Designing a minibinder against a MON2 homolog

The target is a protein MON2 homolog from Obtectomera, possibly a single domain of it. Its binding site is a largely helical, hydrophobic surface bordered by charged residues.

Target sequence: MSALSAMLSRVFESSKNLDNVALHHLIDALCKLSNEAMELAYSNREPSLFAVAKLLETGLANMHRIEVMWRPITNHLLEVCQHPHIRMREWGVEAITYLVQAAFQYHHNNPHLVTEVCMNYVI

Starting binder, 82 residues: NELLELLAEIVDSEDLSDEEYFSVLEKALKQAEKYEEEVEEKLAEGDDDDDDDDDLEFILDKLKAIIALLKIMKQQNKRRRQ

The binder meets this surface with helices 1 and 3. All structures and binding outcomes here are computed predictions, and none comes from an experiment. Each design mutates the baseline, meaning the best binder so far. Residues belong to the binder unless identified as the target's.

1. I59F/K62Q alters helix 3, where Ile59 grazes target Met1, and Lys62 lies against target Leu4, Leu8 and Phe50 while hydrogen-bonding to target Ser5. The pair is predicted to stabilize the complex greatly and becomes the baseline. Phe59 reaches target Leu4, Gln62 keeps the lysine's contacts, and Phe58 and Ile66 gain packing. Added hydrophobic contact and removal of a charge from nonpolar surroundings may both help.

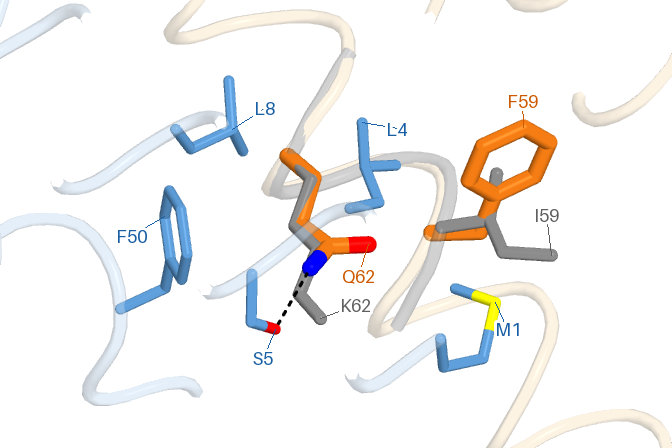
K62Q and I59F near target Leu4, Ser5, Leu8 and Phe50, with old side chains gray, new ones orange and target residues blue. The close-ups each come from a single predicted structure, whose polar contacts are dashed; a bond that most other predictions lack is treated as absent in the text.

2. In D61A/I72V, Asp61 starts out hydrogen-bonded to target Ser48 and touching target Phe50, while Ile72 contacts target Ala22, His25 and Leu26. The design is more likely to bind, by the model, and both mutations are kept. Ala61 makes little contact, whereas Val72 retains its partners and adds target Leu18. Smaller side chains may let helix 3 settle better, outweighing the lost hydrogen bond.

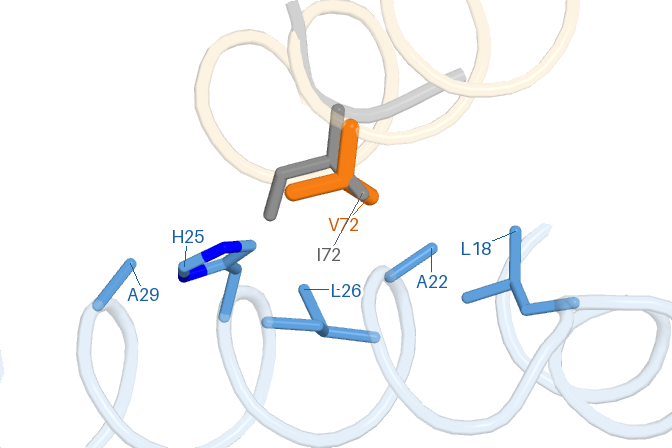
I72V beside target Leu18, Ala22, His25 and Leu26.

3. Q62M/Q76L replaces two glutamines that combine packing with hydrogen bonds, Gln62 to target Ser5 and Gln76 to the backbone of target Asp19. The predicted destabilization is large, and the baseline stands. The binder cannot be placed reliably, so its new contacts are unknown, though neither replacement has an amide to make those bonds.

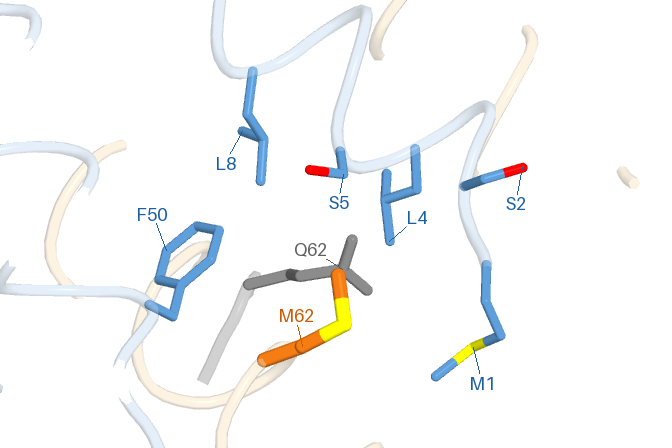
Q62M with target Leu4, Ser5, Leu8 and Phe50.

4. L4R/A61I changes Leu4, which rests on target Ala3, Leu4 and Met7, and Ala61, which skims target Ser48 and Phe50. Binding becomes less likely by the model, and the pair is dropped. Ile61 gains packing against target Leu33 and Phe50, but Arg4 loses target Leu4. A charged group probably suits that hydrophobic patch poorly.

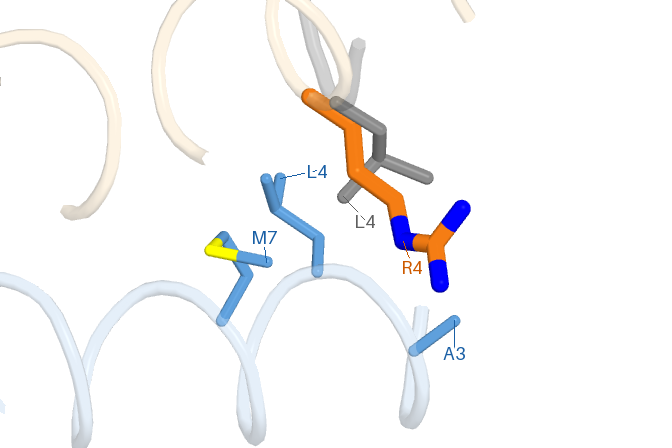
L4R beside target Ala3, Leu4 and Met7.

5. A68L/R79V enlarges Ala68, in faint contact with target Leu26 and Ala29, and replaces Arg79, which forms a salt bridge with target Asp19 and touches target Val21. The design is far less likely to bind, by the model, and is discarded. No dependable arrangement emerges; crowding at position 68 and loss of the salt bridge are both plausible causes.

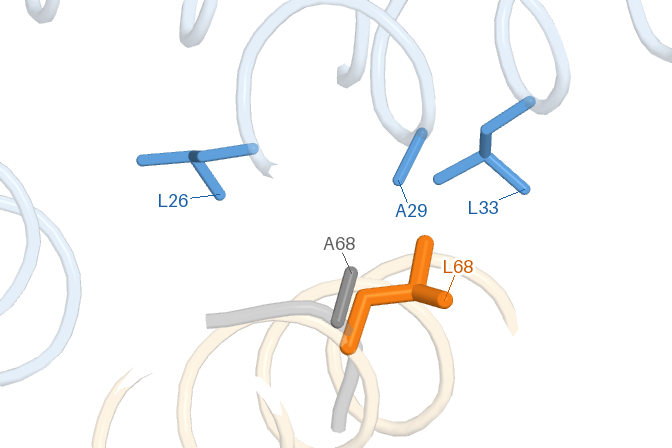
A68L near target Leu26, Ala29 and Leu33.

6. L7F/D12S/Q62N affects Leu7, against target Met7 and Val11; Asp12, paired with target Arg10; and Gln62, bonded to target Ser5. Together they are predicted to destabilize the complex strongly, and none is kept. Phe7 adds target Leu4, but Ser12 disengages and the shorter Asn62 loses target Leu4 and Ser5. These losses may outweigh the added packing.

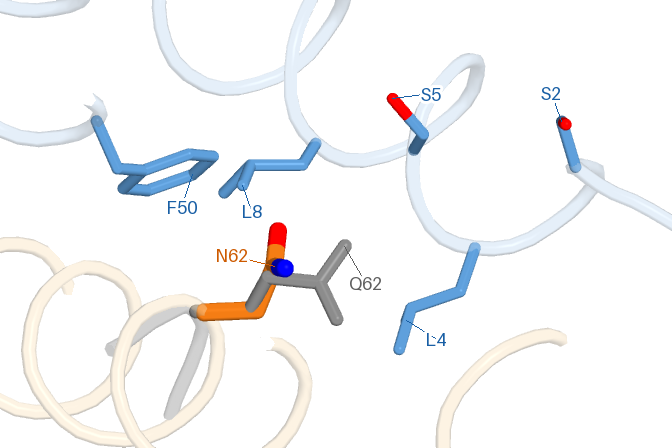
Q62N with target Leu4, Ser5, Leu8 and Phe50.

7. L4M/V11L exchanges hydrophobic residues on helix 1, where Leu4 meets target Ala3, Leu4 and Met7, and Val11 meets target Arg10 and Val11. Predicted stability is essentially unchanged, so the baseline stays. Both replacements keep the same partners, suggesting some tolerance for similar nonpolar side chains.

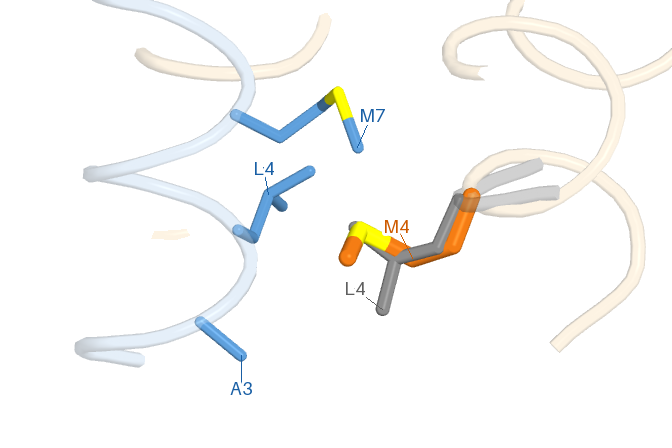
L4M beside target Ala3, Leu4 and Met7.

8. L69S/R79K changes Leu69, seated among target Val11, Phe12 and Leu26, and Arg79, the partner of target Asp19. By the model, binding is much less likely, and the design is set aside. Ser69 hardly reaches the hydrophobic cluster, and Lys79 makes no salt bridge despite its charge. Either loss could be responsible.

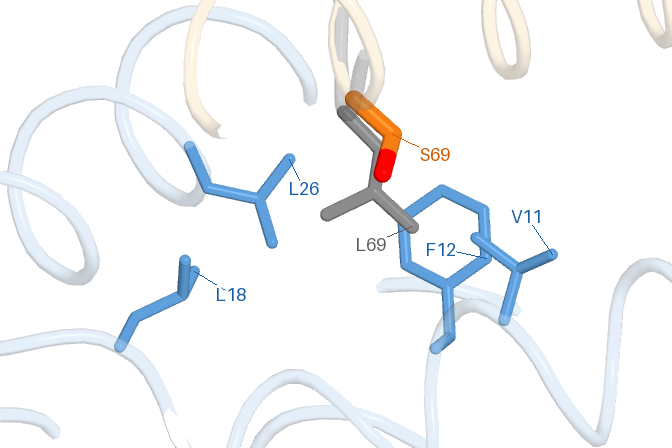
L69S among target Val11, Phe12, Leu18 and Leu26.

9. L7M/V11A mutates Leu7, which contacts target Met7 and Val11, and Val11, which contacts target Arg10 and Val11. A large destabilization is predicted, leaving the baseline in place. The binder's Met7 preserves the leucine's contacts, but Ala11 only brushes the target and some nearby packing disappears. Alanine is probably too small for this position.

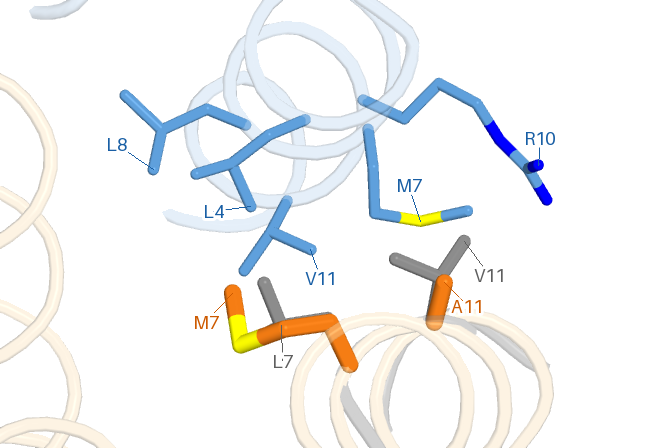
L7M and V11A near target Met7, Arg10 and Val11.

10. L3F/Q76N/N77T changes Leu3 and Asn77, neither in steady contact, and Gln76, which lies against target Leu18, Asp19 and Ala22. The combination is predicted to stabilize the complex and is carried forward. Phe3 reaches target Leu4, Asn76 keeps the hydrogen bond to the backbone of target Asp19, and Thr77 stays off the interface. The aromatic contact may help offset the loss of salt bridges to target Glu36 and Arg45.

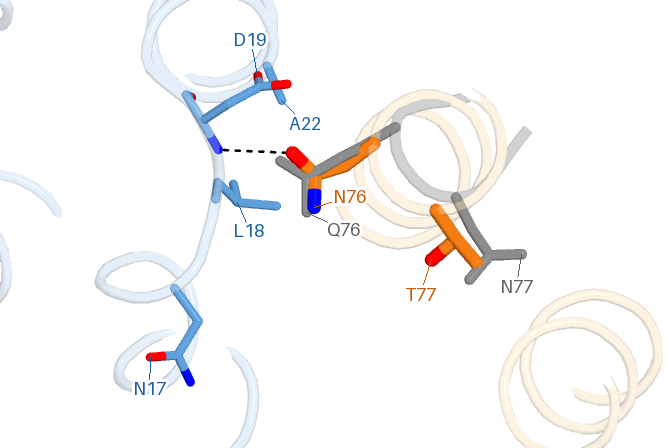
Q76N and N77T near target Asn17, Leu18, Asp19 and Ala22.

11. L4Y/Q62Y puts tyrosines in place of Leu4 and Gln62, which both touch target Leu4. The model makes this design far less likely to bind, and it is not retained. Both rings keep the earlier packing partners, but the hydrogen bond to target Ser5 disappears. Their bulk may also be hard to accommodate.

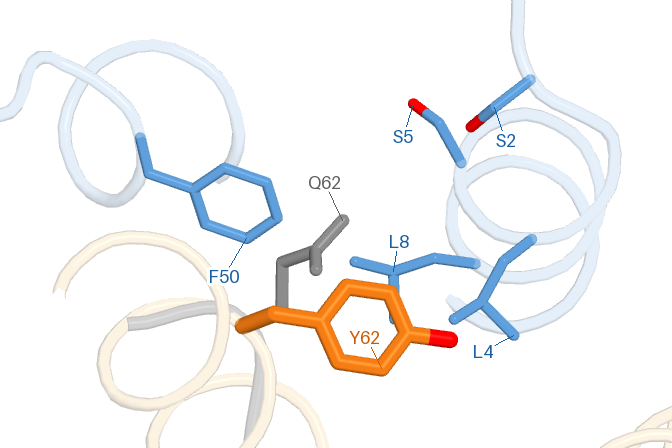
Q62Y with target Leu4, Ser5, Leu8 and Phe50.

12. Q62L/R79K substitutes Gln62, bonded to target Ser5, and Arg79, bridged to target Asp19. The pair is predicted to destabilize the complex severely and is rejected. With no trustworthy bound structure, the effect cannot be traced to a particular contact.

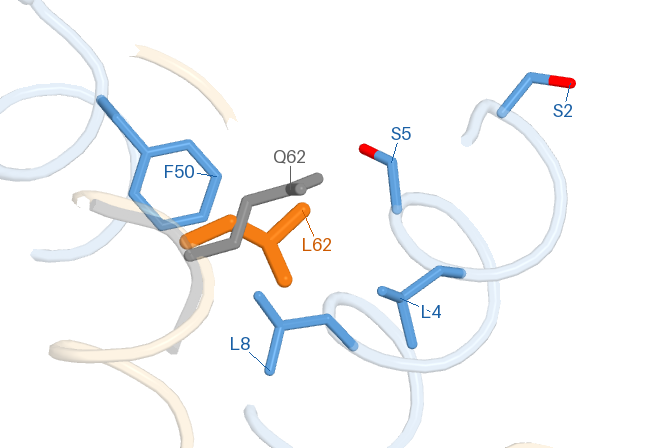
Q62L beside target Leu4, Ser5, Leu8 and Phe50.

13. E14L/R81M replaces two charged residues, Glu14 on helix 1 and Arg81 on helix 3, that lack steady target contacts. Binding is more likely by the model, giving a new baseline. Leu14 merely grazes target Asn17, and Met81 remains unengaged. Elsewhere, Phe3 and Leu7 gain target Leu8 and Ile10 gains target Val11, while Phe59 and Gln62 leave target Leu4 and the bond to target Ser5 is lost. The benefit may therefore be indirect, through a reseating of helix 1.

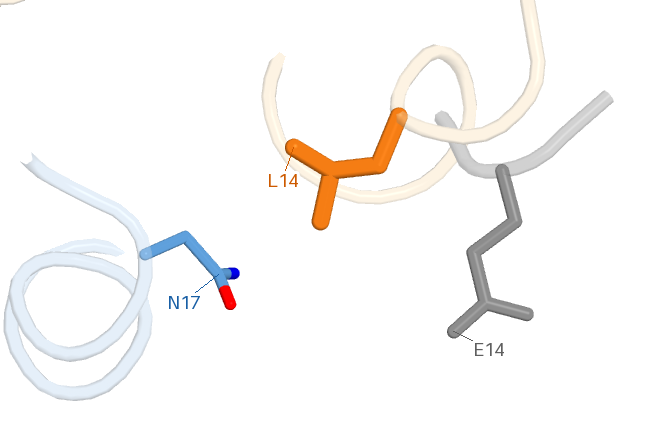
E14L near target Asn17, with the old binder laid onto the new pose.

14. V11T/Q62L alters Val11, against target Arg10 and Val11, and Gln62, now against target Leu8 and Phe50. The complex is predicted to be much less stable, and the baseline holds. Thr11 hydrogen-bonds to target Arg10 and Leu62 keeps both partners, but Phe3, Leu4 and Ile10 lose packing. New polar contact apparently does not compensate for a loosened helix 1.

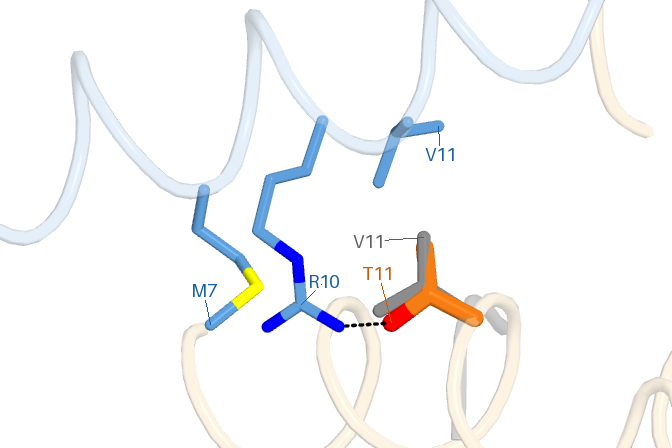
V11T beside target Met7, Arg10 and Val11.

15. Q62M/K64T changes Gln62, on target Leu8 and Phe50, and Lys64, on target Leu33. This design is much less likely to bind, by the model, and is dropped. Its placement is too uncertain to explain why. The baseline already lacks the bond to target Ser5, so losing that bond cannot be the cause.

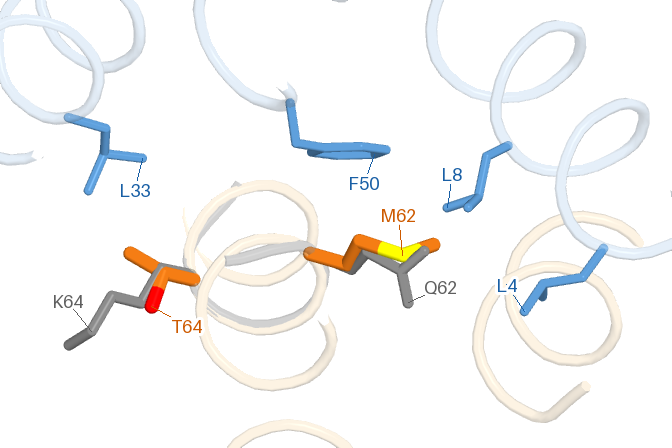
Q62M and K64T laid onto the earlier design's pose, near target Leu8, Leu33 and Phe50.

16. L4V/R79S shortens Leu4, which spans target Ala3, Leu4 and Met7, and Arg79, which reaches target Asp19 and Val21. The mutations are predicted to destabilize the complex and are not kept. Val4 retains only target Leu4, and Ser79 has no lasting contact, suggesting that reach matters at one or both positions.

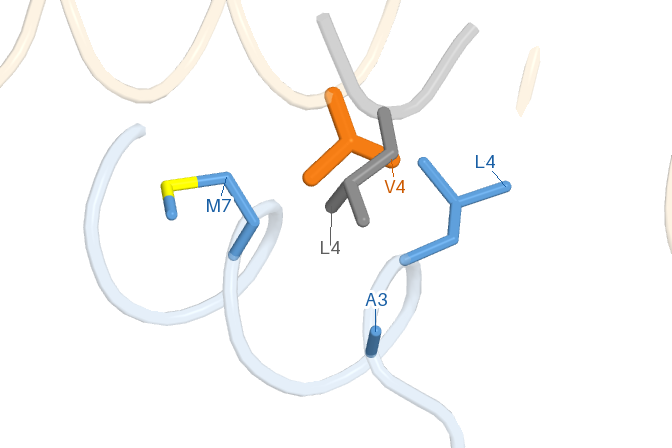
L4V beside target Ala3, Leu4 and Met7.

17. Q62I/V72Y/N76I runs along helix 3. Gln62 touches target Leu8 and Phe50, Val72 touches target Ala22, His25 and Leu26, and Asn76 bonds to the backbone of target Asp19. Modelled binding becomes far less likely, so the baseline remains. No reliable complex is obtained, but tyrosine may crowd the valine's space, and the Ile76 side chain cannot hydrogen-bond.

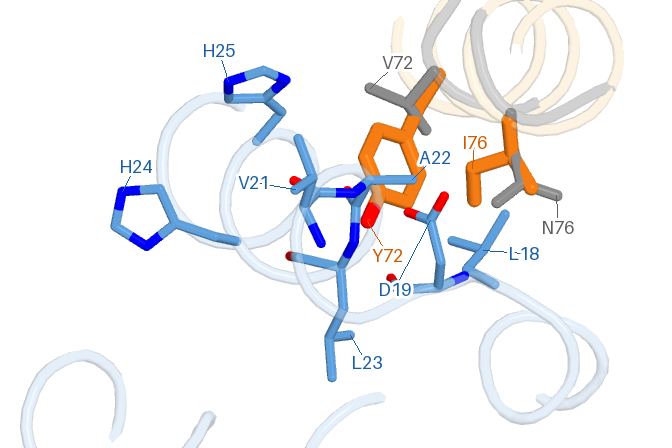
V72Y and N76I laid onto the earlier design's pose, near target Leu18, Asp19, Ala22 and His25.

18. I10V/L14M/Q75Y changes Ile10, against target Val11; Leu14, just touching target Asn17; and Gln75, without a steady partner. The design is about as likely to bind as the baseline, by the model, and is not adopted. Tyr75 covers target Val21, Ala22 and His25, and Met14 meets target Ser14, but Val10 disengages and Arg79 loses target Val21. Gains and losses may cancel.

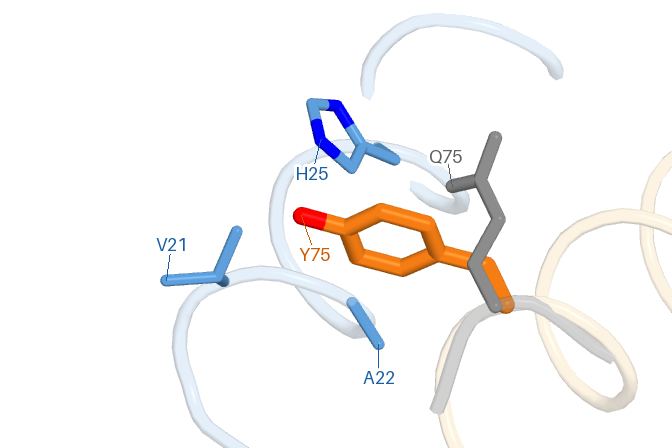
Q75Y beside target Val21, Ala22 and His25.

19. L14Y/A65V/L69W enlarges Leu14, near target Asn17; Ala65, on target Phe50; and Leu69, among target Val11, Phe12 and Leu26. Strong destabilization is predicted, and the mutations are discarded. Tyr14 finds no steady partner. Val65 adds target Phe12, Leu30 and Ala51, but Trp69 loses target Phe12, and Phe3 and Leu4 lose packing. Extra bulk at the center may displace helix 1.

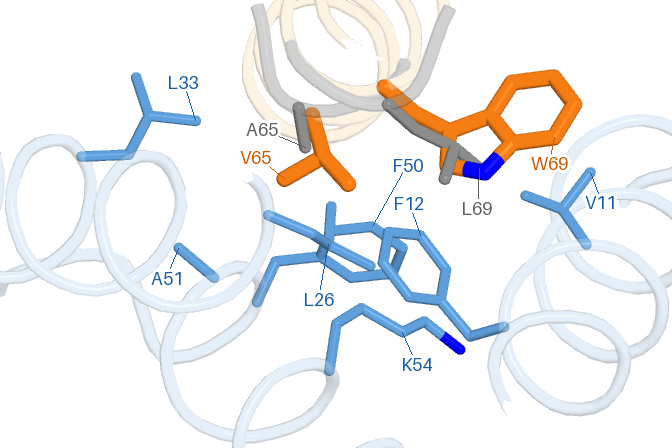
A65V and L69W near target Val11, Phe12, Leu26 and Phe50.

The best binder overall is design 13, which carries L3F/E14L/I59F/D61A/K62Q/I72V/Q76N/N77T/R81M. By the model it is far more likely to bind than the starting binder, and its interface is predicted with confidence.

Final sequence: NEFLELLAEIVDSLDLSDEEYFSVLEKALKQAEKYEEEVEEKLAEGDDDDDDDDDLEFFLAQLKAIIALLKVMKQNTKRRMQ

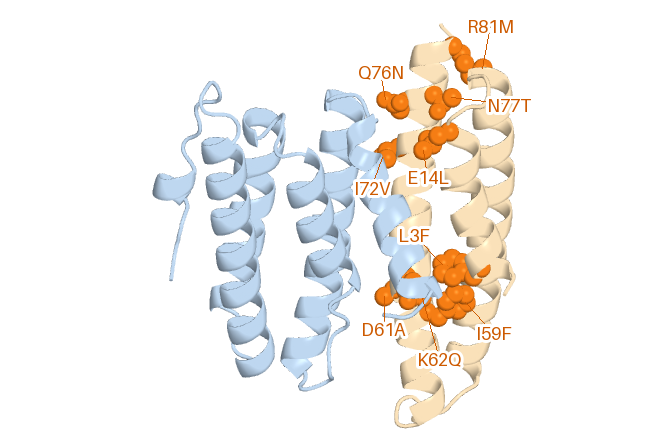
The final complex, with the target pale blue, the binder pale orange and side chains that differ from the start as orange spheres.

For this target, the predictions favor a closely fitted hydrophobic face on two helices. On helix 1, Phe3, Leu4, Leu7, Ala8, Ile10 and Val11 cover the patch around target Leu4, Met7, Leu8 and Val11, with medium-sized nonpolar side chains preferred at binder positions 4 and 11. On helix 3, Ile66, Leu69 and Val72 supply aliphatic packing from target Leu8 and Phe12 to target Leu26, while Phe58, Gln62 and Ala65 meet target Phe50.

Polar contacts finish the edges: an amide at position 76 for the backbone of target Asp19, arginine at 79 for its carboxylate, and Glu57 for target Arg45. Glutamine appears preferred at 62, since every design replacing it is predicted to be far less stable, although contacts do not fully explain this. Because mutations always come in groups, each single-position preference is an inference. With that caution, the predictions argue against charge at position 4, small or polar residues at 11, very small or bulky residues at 69, and replacing Gln62 or Arg79, even conservatively.